# Reshaping an antibody interface against a NIL domain protein

The target was a NIL domain-containing protein from Actinomycetota, possibly just one domain of it. Its binding site spanned several strands, bearing aromatic and arginine side chains, and an acidic loop leading into a helical tail.

Target sequence: MTTSQRLFVSFPEALVDRPMVYEIIKRFDVIPSIRRANVEEHSGWTILEISGEAQSIADSIAYLEELGCTVNQMEGDVLQG

Starting antibody Fv: VH: EVQLLESGGGLVQPGGSLRLSCAVSGITFGYYVDNWVRQAPGKGLEWIGIITQFGELSYATWAKGRFTISRDNSKNTVYLQMNSLRAEDTAVYYCAREDTGPGSSFGMYLWGQGTLVTVSS VL: DIQMTQSPSSVSASVGDRVTITCQSSPSISSSGLSWYQQKPGKAPKLLIYEASSLQSGVPSRFSGSGSGTDFTLTISSLQPEDFATYYCGGEDKLSATLTFGGGTKVEIK

The two are predicted to dock like this:
């Protein structure tokens, strides 16, 4: 079953040149989409939408965190306003 | 219903500084980014920058160094700090919100009424 | 920062006319980063169209958007008296999280 999750990801300078999007595709067979990004010389952030199997998305998040990213997940406990 | 209200505008001399506030009222759930946009009298819209709810930033190139966006989530308020003000900074300043949550498409769907900043000797 | 060139700068039209406004970006941008706004005198802008062609909730169906790459169009199929306003496109560079507005098009009703 394919689902999707939108993430706020920030990363330090050591990861700015690392091909993390390619790595999660190859490792976990997910389809990432960059919704918005700001990548600077010493840091970066992105709003990243990842589609795939729920476990593959979870594994992708864990991988990004293990590399040193800060990942803020969008959760489902939101009142419609 | 969520509403945005800018404040802090007024008359300031060239070289001066001013901090604008964008107060968010109503219950906010989900994920969003907030923008500052200005409009000089009789002129078009000019984007200044954004801040995410997590404090991540982007600025128009012309604004970097002089303008700083920040937020205080305990007060539900976004700020625009403007330094070294010039006559050409005279404008109405708006804050505007985008919904960045799952399934939403970006766009400034919610705007405040604006606050006037006049930079004059 | 991207550049957005909007034309025409003004148009004078009658009720019932079809009005077409264009924006050109330099460089090319994703359609998902192109939006259109309406602003009436003394008021804040109002979002009309997002993702180049999707209609914002509450916006009349006479408004439509199209285009991709460098060329984008806002069309008002049958101009109404309440459509007197200035229209702006907004183009986003999604890889720097920056936005640029076009210069605006003032629509005047004869």
């Amino acid at each position: 079953m394919t689902t999707s999750q939108r993430l706020f990801v920030s990363f330090p300078e050591a990861l700015v040149d690392r091909p993390m999007v390619y790595e999660i595709i190859k490792r976990f067979d997910v389809i990432p989409s960059i919704r918005r990004a700001n990548v600077e010389e010493h840091s970066g952030w992105t709003i990243l939408e990842i589609s795939g199997e729920a476990q593959s998305i979870a594994d992708s998040i864990a991988y990004l965190e293990e590399l040193g990213c800060t990942v803020n997940q969008m959760e489902g406990d939101v009142l419609q306003g | 219903e969520v509403q945005l209200l800018e404040s802090g505008g007024g008359l300031v001399q060239p070289g001066g500084s001013l901090r604008l506030s964008c107060a968010v009222s109503g219950i906010t759930f989900g994920y969003y980014v907030d923008n500052w946009v200005r409009q000089a009298p009789g002129k078009g819209l000019e984007w200044i920058g954004i801040i995410t709810q997590f404090g991540e930033l982007s600025y128009a190139t012309w604004a970097k160094g002089r303008f700083t966006i920040s937020r205080d989530n305990s007060k539900n308020t976004v700020y625009l700090q403007m330094n070294s003000l010039r006559a050409e900074d005279t404008a109405v300043y708006y804050c505007a919100r985008e919904d960045t949550g799952p399934g939403s498409s970006f766009g400034m769907y919610l705007w405040g009424q604006g606050t006037l900043v006049t930079v004059s000797s | 920062d991207i550049q957005m060139t909007q034309s025409p700068s003004s148009v004078s039209a009658s009720v019932g006319d079809r009005v077409t406004i264009t924006c050109q970006s330099s460089p090319s941008i994703s359609s998902s980063g192109l939006s259109w706004y309406q602003q009436k005198p003394g008021k804040a802008p109002k979002l009309l169209i997002y993702e180049a062609s999707s209609l914002q909730s509450g916006v009349p169906s006479r408004f439509s958007g199209s285009g991709s790459g460098t060329d984008f169009t806002l069309t008002i199929s049958s101009l109404q008296p309440e459509d007197f306003a200035t229209y702006y496109c907004g183009g986003e560079d999604k890889l720097s999280a920056t936005l640029t507005f076009g210069g605006g098009t003032k629509v005047e009703i004869k």

All structures and outcomes here were predictions, with no affinity measurements behind them. Heavy- and light-chain residues are prefixed H: and L:, while target residues have no prefix. Numbering is sequential along each chain. Each mutant was built on, and compared with, the best design so far.

## The aromatic patch and the strand edge

The swap H:p.Glu56Ile made predicted affinity much lower. In CDR-H2, H:Glu56 had rested against Trp45, and the mutant could not be placed reliably on the target. A branched side chain may have fitted beside the ring less well than flexible glutamate.

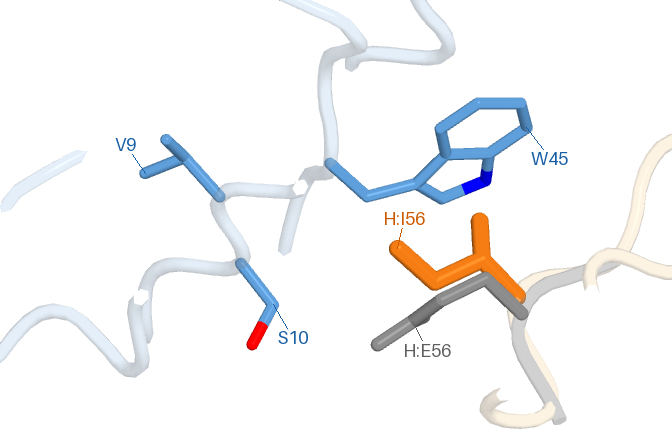
H:p.Glu56Ile is overlaid on the earlier pose near Val9, Ser10 and Trp45, with the old side chain gray, the new one orange and target residues blue. The close-ups each come from a single predicted structure, whose polar contacts are dashed; the text counts only contacts that most of the models share.

With H:p.Tyr31Glu + L:p.Lys94Val, predicted affinity was higher. In CDR-H1, H:Glu31 kept tyrosine's contacts with Met74 and the Glu75 backbone but lost those with Phe8 and Gln73. In CDR-L3, L:Val94 traded a hydrogen bond to the Arg35 backbone for packing against Ile34 and Arg35. Removing a positive charge beside Arg35 plausibly helped, although neither swap was tested alone. Both were carried forward.

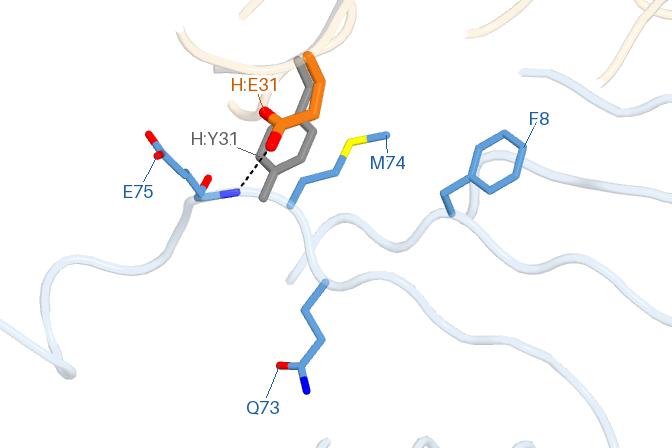
H:p.Tyr31Glu is shown with Phe8, Gln73, Met74 and Glu75.

The mutant H:p.Leu57Ile + H:p.Glu98Trp was far less likely to bind, by the model. H:Ile57 lost the backbone hydrogen bonds to Asn38 and Trp45, while H:Trp98 in CDR-H3 lay against Arg36 where glutamate had formed a salt bridge. Neighboring packing on Trp45 and Ile47 also disappeared, and new CDR-H1 contacts with the target's tail apparently could not compensate.

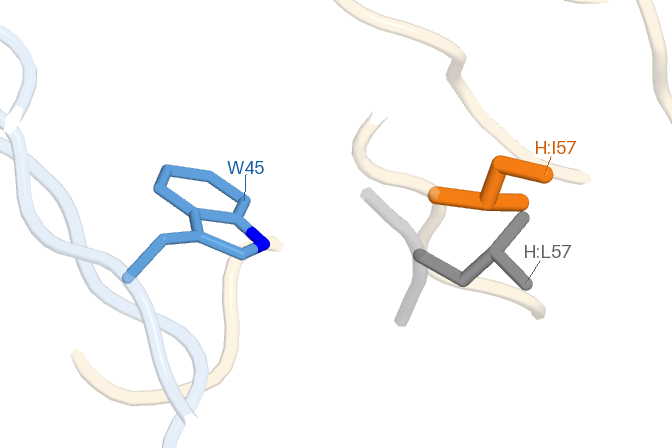
H:p.Leu57Ile is shown beside Trp45.

For H:p.Phe54Met + H:p.Leu57Glu, the predicted effect was negative. Methionine preserved the contacts with Phe8 and Asn72, but the H:Glu57 backbone bonded only to Asn38, releasing Trp45. H:Glu31 also lost its bond to Glu75, so a thinner hydrogen-bond network may have been responsible.

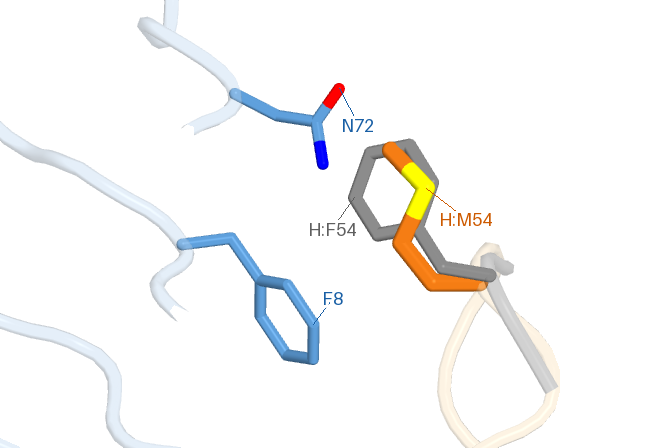
H:p.Phe54Met is shown with Phe8 and Asn72.

Predicted affinity was much lower after H:p.Phe54Asp + H:p.Phe106Leu. H:Phe54 had covered Phe8 and Asn72, and H:Phe106 had lain against Arg35, Arg36 and Ile47. No dependable complex emerged, but losing both rings probably sacrificed broad packing surfaces.

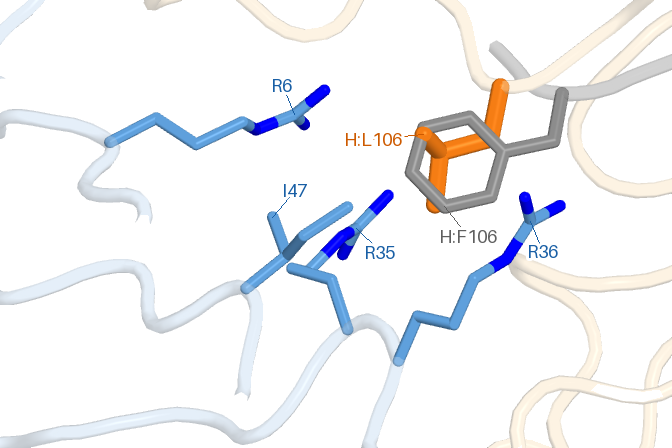
H:p.Phe106Leu is shown among Arg6, Arg35, Arg36 and Ile47.

## The acidic loop and the surroundings of Ala37

The pair H:p.Phe29Arg + L:p.Ser96Arg made the design more likely to bind, by the model. H:Phe29, initially against Val78 and Leu79, had no stable partner in the best design so far. Arginine there reached Leu79 and formed a salt bridge with Asp77, while L:Arg96 simply retained serine's backbone pairing with Ala37. Charge complementarity with the acidic loop was a plausible explanation, though the two contributions were not separated. Both swaps were kept.

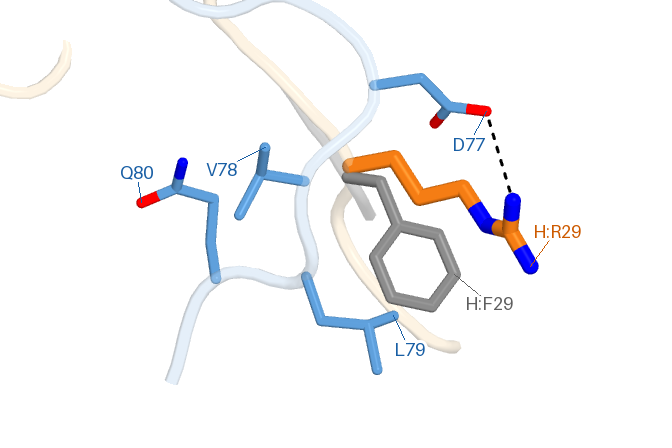
H:p.Phe29Arg is shown with Asp77, Val78, Leu79 and Gln80.

Combining H:p.Pro102Val + L:p.Ala97Glu had a strongly negative predicted effect. H:Pro102 had fitted against Met74, Glu75 and Gly76, and L:Ala97 had touched Arg36 and Trp45 while pairing with the Ala37 backbone. The mutant's placement was uncertain; lost proline rigidity or crowding by glutamate could have contributed.

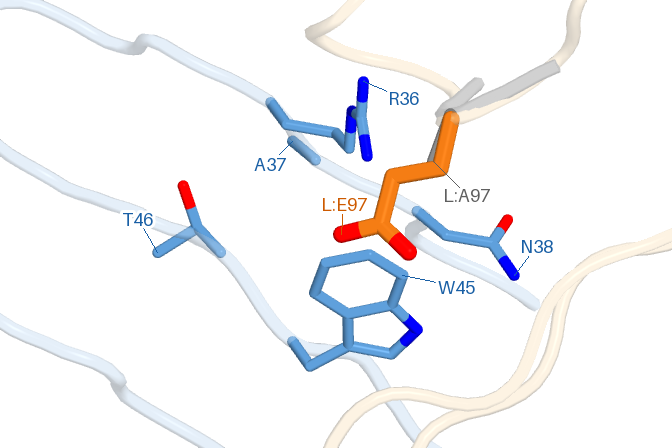
L:p.Ala97Glu is overlaid on the earlier pose near Arg36, Ala37, Asn38 and Trp45.

On its own, H:p.Thr52Asn gave much lower predicted affinity. Threonine had contacted both Phe8 and Trp45, whereas asparagine only grazed Phe8. More distant contacts, including the H:Arg29 salt bridge, also vanished. The two rings seemed to suit threonine's methyl-bearing side chain better than a polar amide.

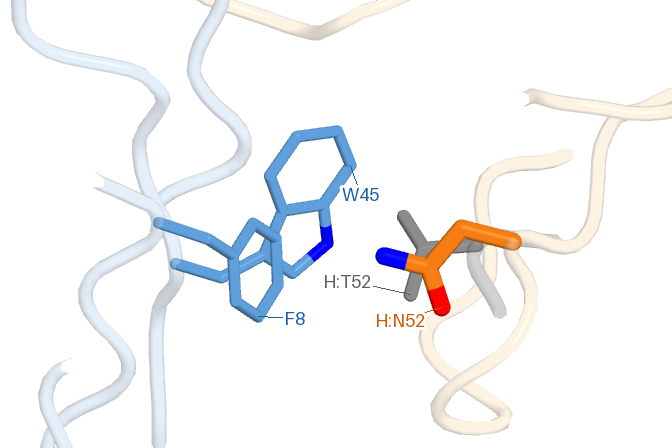
H:p.Thr52Asn is shown with Phe8 and Trp45.

L:p.Ala97Ile left the antibody far less likely to bind, by the model. No trustworthy arrangement was found for the complex. Since glutamate and isoleucine differ in polarity but both exceed alanine in size, limited room beside Arg36 and Trp45 was the simplest inference.

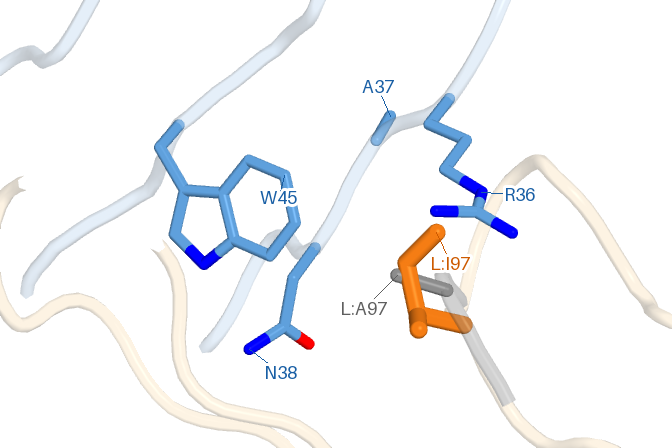
L:p.Ala97Ile is shown among Arg36, Ala37, Asn38 and Trp45.

## The arginines and the neighboring strand surface

Predicted affinity was lower for H:p.Leu57Tyr + L:p.Glu92Tyr. H:Tyr57 maintained both backbone hydrogen bonds, but L:Tyr92 scarcely reached Arg36, which glutamate had held in a salt bridge. Packing of L:Ala97 against Arg36 and of H:Phe106 against Ile47 also lapsed. The missing charge pair was a likely, though unisolated, cause.

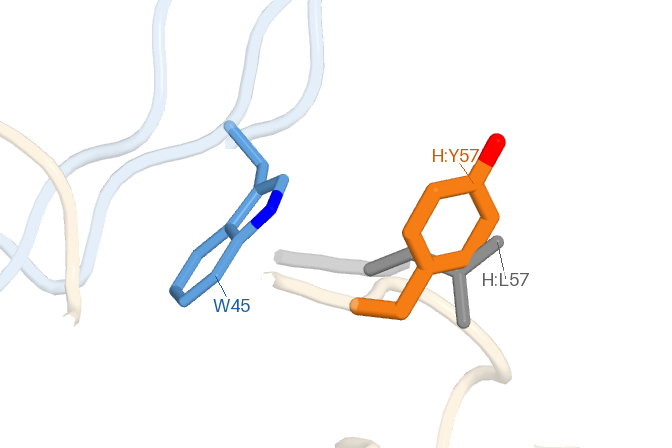
H:p.Leu57Tyr is shown beside Trp45.

The predicted effect of H:p.Thr100Asp + L:p.Leu95His was strongly negative. H:Thr100 had touched Ile47 and bonded through its backbone to Arg6, while L:Leu95 had leaned on Ile34. The model settled on no convincing complex, perhaps because both swaps put more polar groups against isoleucines.

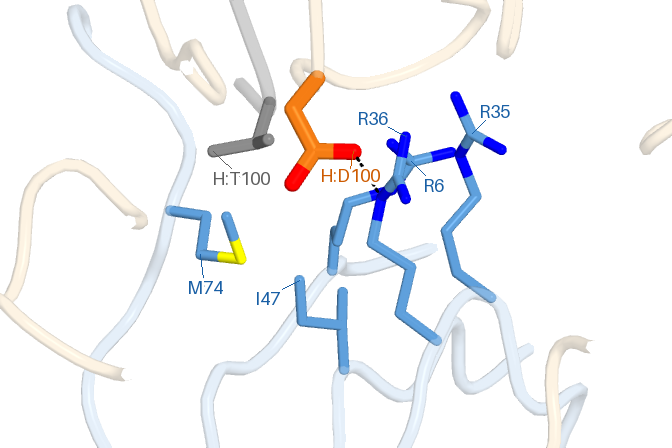
H:p.Thr100Asp is shown with Arg6, Arg35, Arg36, Ile47 and Met74.

With H:p.Gly101Phe, predicted affinity was much lower. The backbone bond to Arg6 survived and phenylalanine reached Gly76, but H:Arg29 lost its packing against Asp77, H:Glu31 its bond to Gly76, and H:Thr100 its contact with Ile47. The added bulk appeared to displace its neighbors.

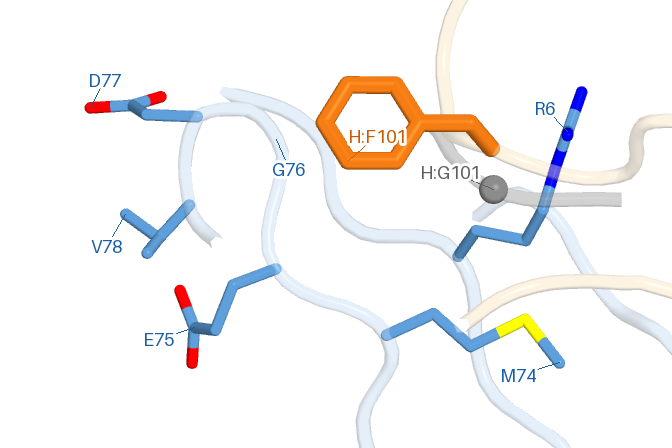
H:p.Gly101Phe is shown with Arg6 and the stretch from Met74 to Val78.

By the model, H:p.Thr52Ile + L:p.Val94Asn was less likely to bind. H:Ile52 still contacted Phe8 and Trp45, whereas L:Asn94 exchanged packing against Ile34 and Arg35 for a hydrogen bond to the Ile34 backbone. H:Thr100 again lost Ile47. Reduced nonpolar contact may have outweighed the new bond, but neither swap could be singled out.

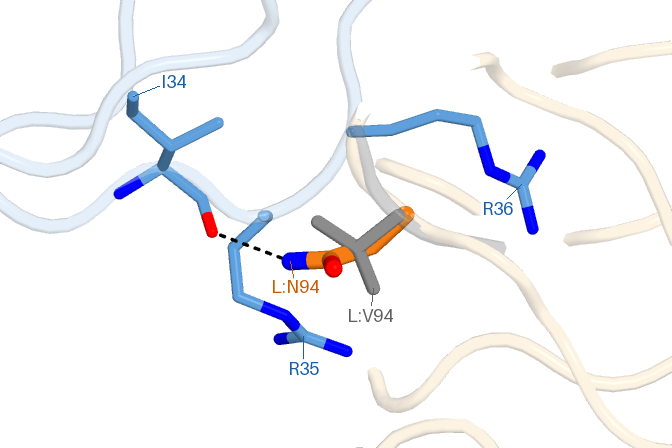
L:p.Val94Asn is shown with Ile34, Arg35 and Arg36.

The swaps H:p.Val33Leu + H:p.Phe54Leu had a large negative predicted effect. H:Leu33 packed against Arg36, which valine had only brushed. H:Leu54 kept Phe8 but lost Asn72, and H:Arg29 stopped packing against Asp77. These modest changes did not fully explain so large a drop.

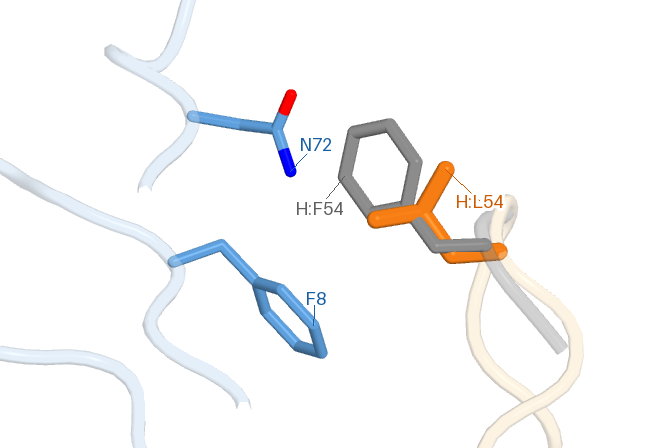
H:p.Phe54Leu is shown with Phe8 and Asn72.

For H:p.Thr100Val, predicted affinity was higher. Valine retained the backbone bond to Arg6 and the contact with Ile47, and it also reached Phe8, as did H:Glu31. Replacing a hydroxyl with a methyl preserved the shape and probably suited this nonpolar surface, consistent with the earlier aspartate mutant. The swap was kept.

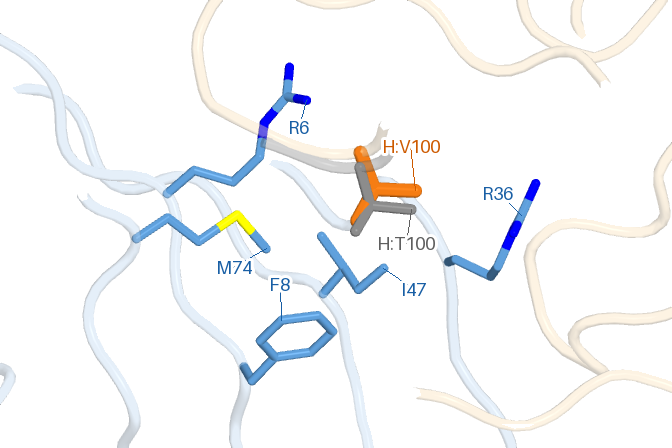
H:p.Thr100Val is shown with Arg6, Phe8, Arg36, Ile47 and Met74.

## The whole interface

The best design overall carried H:p.Phe29Arg + H:p.Tyr31Glu + H:p.Thr100Val + L:p.Lys94Val + L:p.Ser96Arg. Its predicted affinity was much higher than that of the starting antibody, and its interface was modelled with confidence. H:Arg29 still lay against Asp77, although without the salt bridge.

Final sequence: VH: EVQLLESGGGLVQPGGSLRLSCAVSGITRGEYVDNWVRQAPGKGLEWIGIITQFGELSYATWAKGRFTISRDNSKNTVYLQMNSLRAEDTAVYYCAREDVGPGSSFGMYLWGQGTLVTVSS VL: DIQMTQSPSSVSASVGDRVTITCQSSPSISSSGLSWYQQKPGKAPKLLIYEASSLQSGVPSRFSGSGSGTDFTLTISSLQPEDFATYYCGGEDVLRATLTFGGGTKVEIK

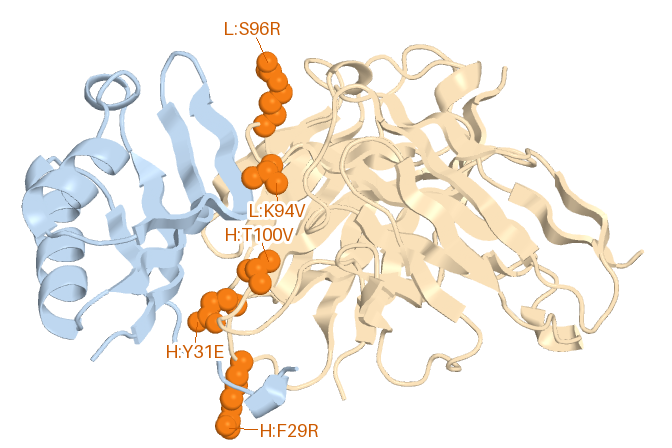
The final complex is shown with the target pale blue, the binder pale orange and the changed side chains as orange spheres.

The predictions favored close packing over Phe8, Trp45 and Ile47, with compact branched residues at H:Thr52 and H:Val100, an aromatic ring at H:Phe54 and the flexible H:Glu56. Around Arg35 and Arg36, they favored the acidic partners H:Glu98, L:Glu92 and the unvaried L:Glu51, alongside nonpolar H:Phe106, L:Val94 and L:Leu95. H:Arg29, H:Glu31 and H:Pro102 met the acidic loop, while binder backbone bonds held Arg6, Ala37, Asn38 and Trp45.

Single swaps argued against bulk at L:Ala97 or H:Gly101, an amide at H:Thr52 and isoleucine at H:Glu56. Paired swaps suggested, less firmly, avoiding lysine beside Arg35, the loss of either salt bridge to Arg36, and the removal of the phenylalanine rings covering the strands.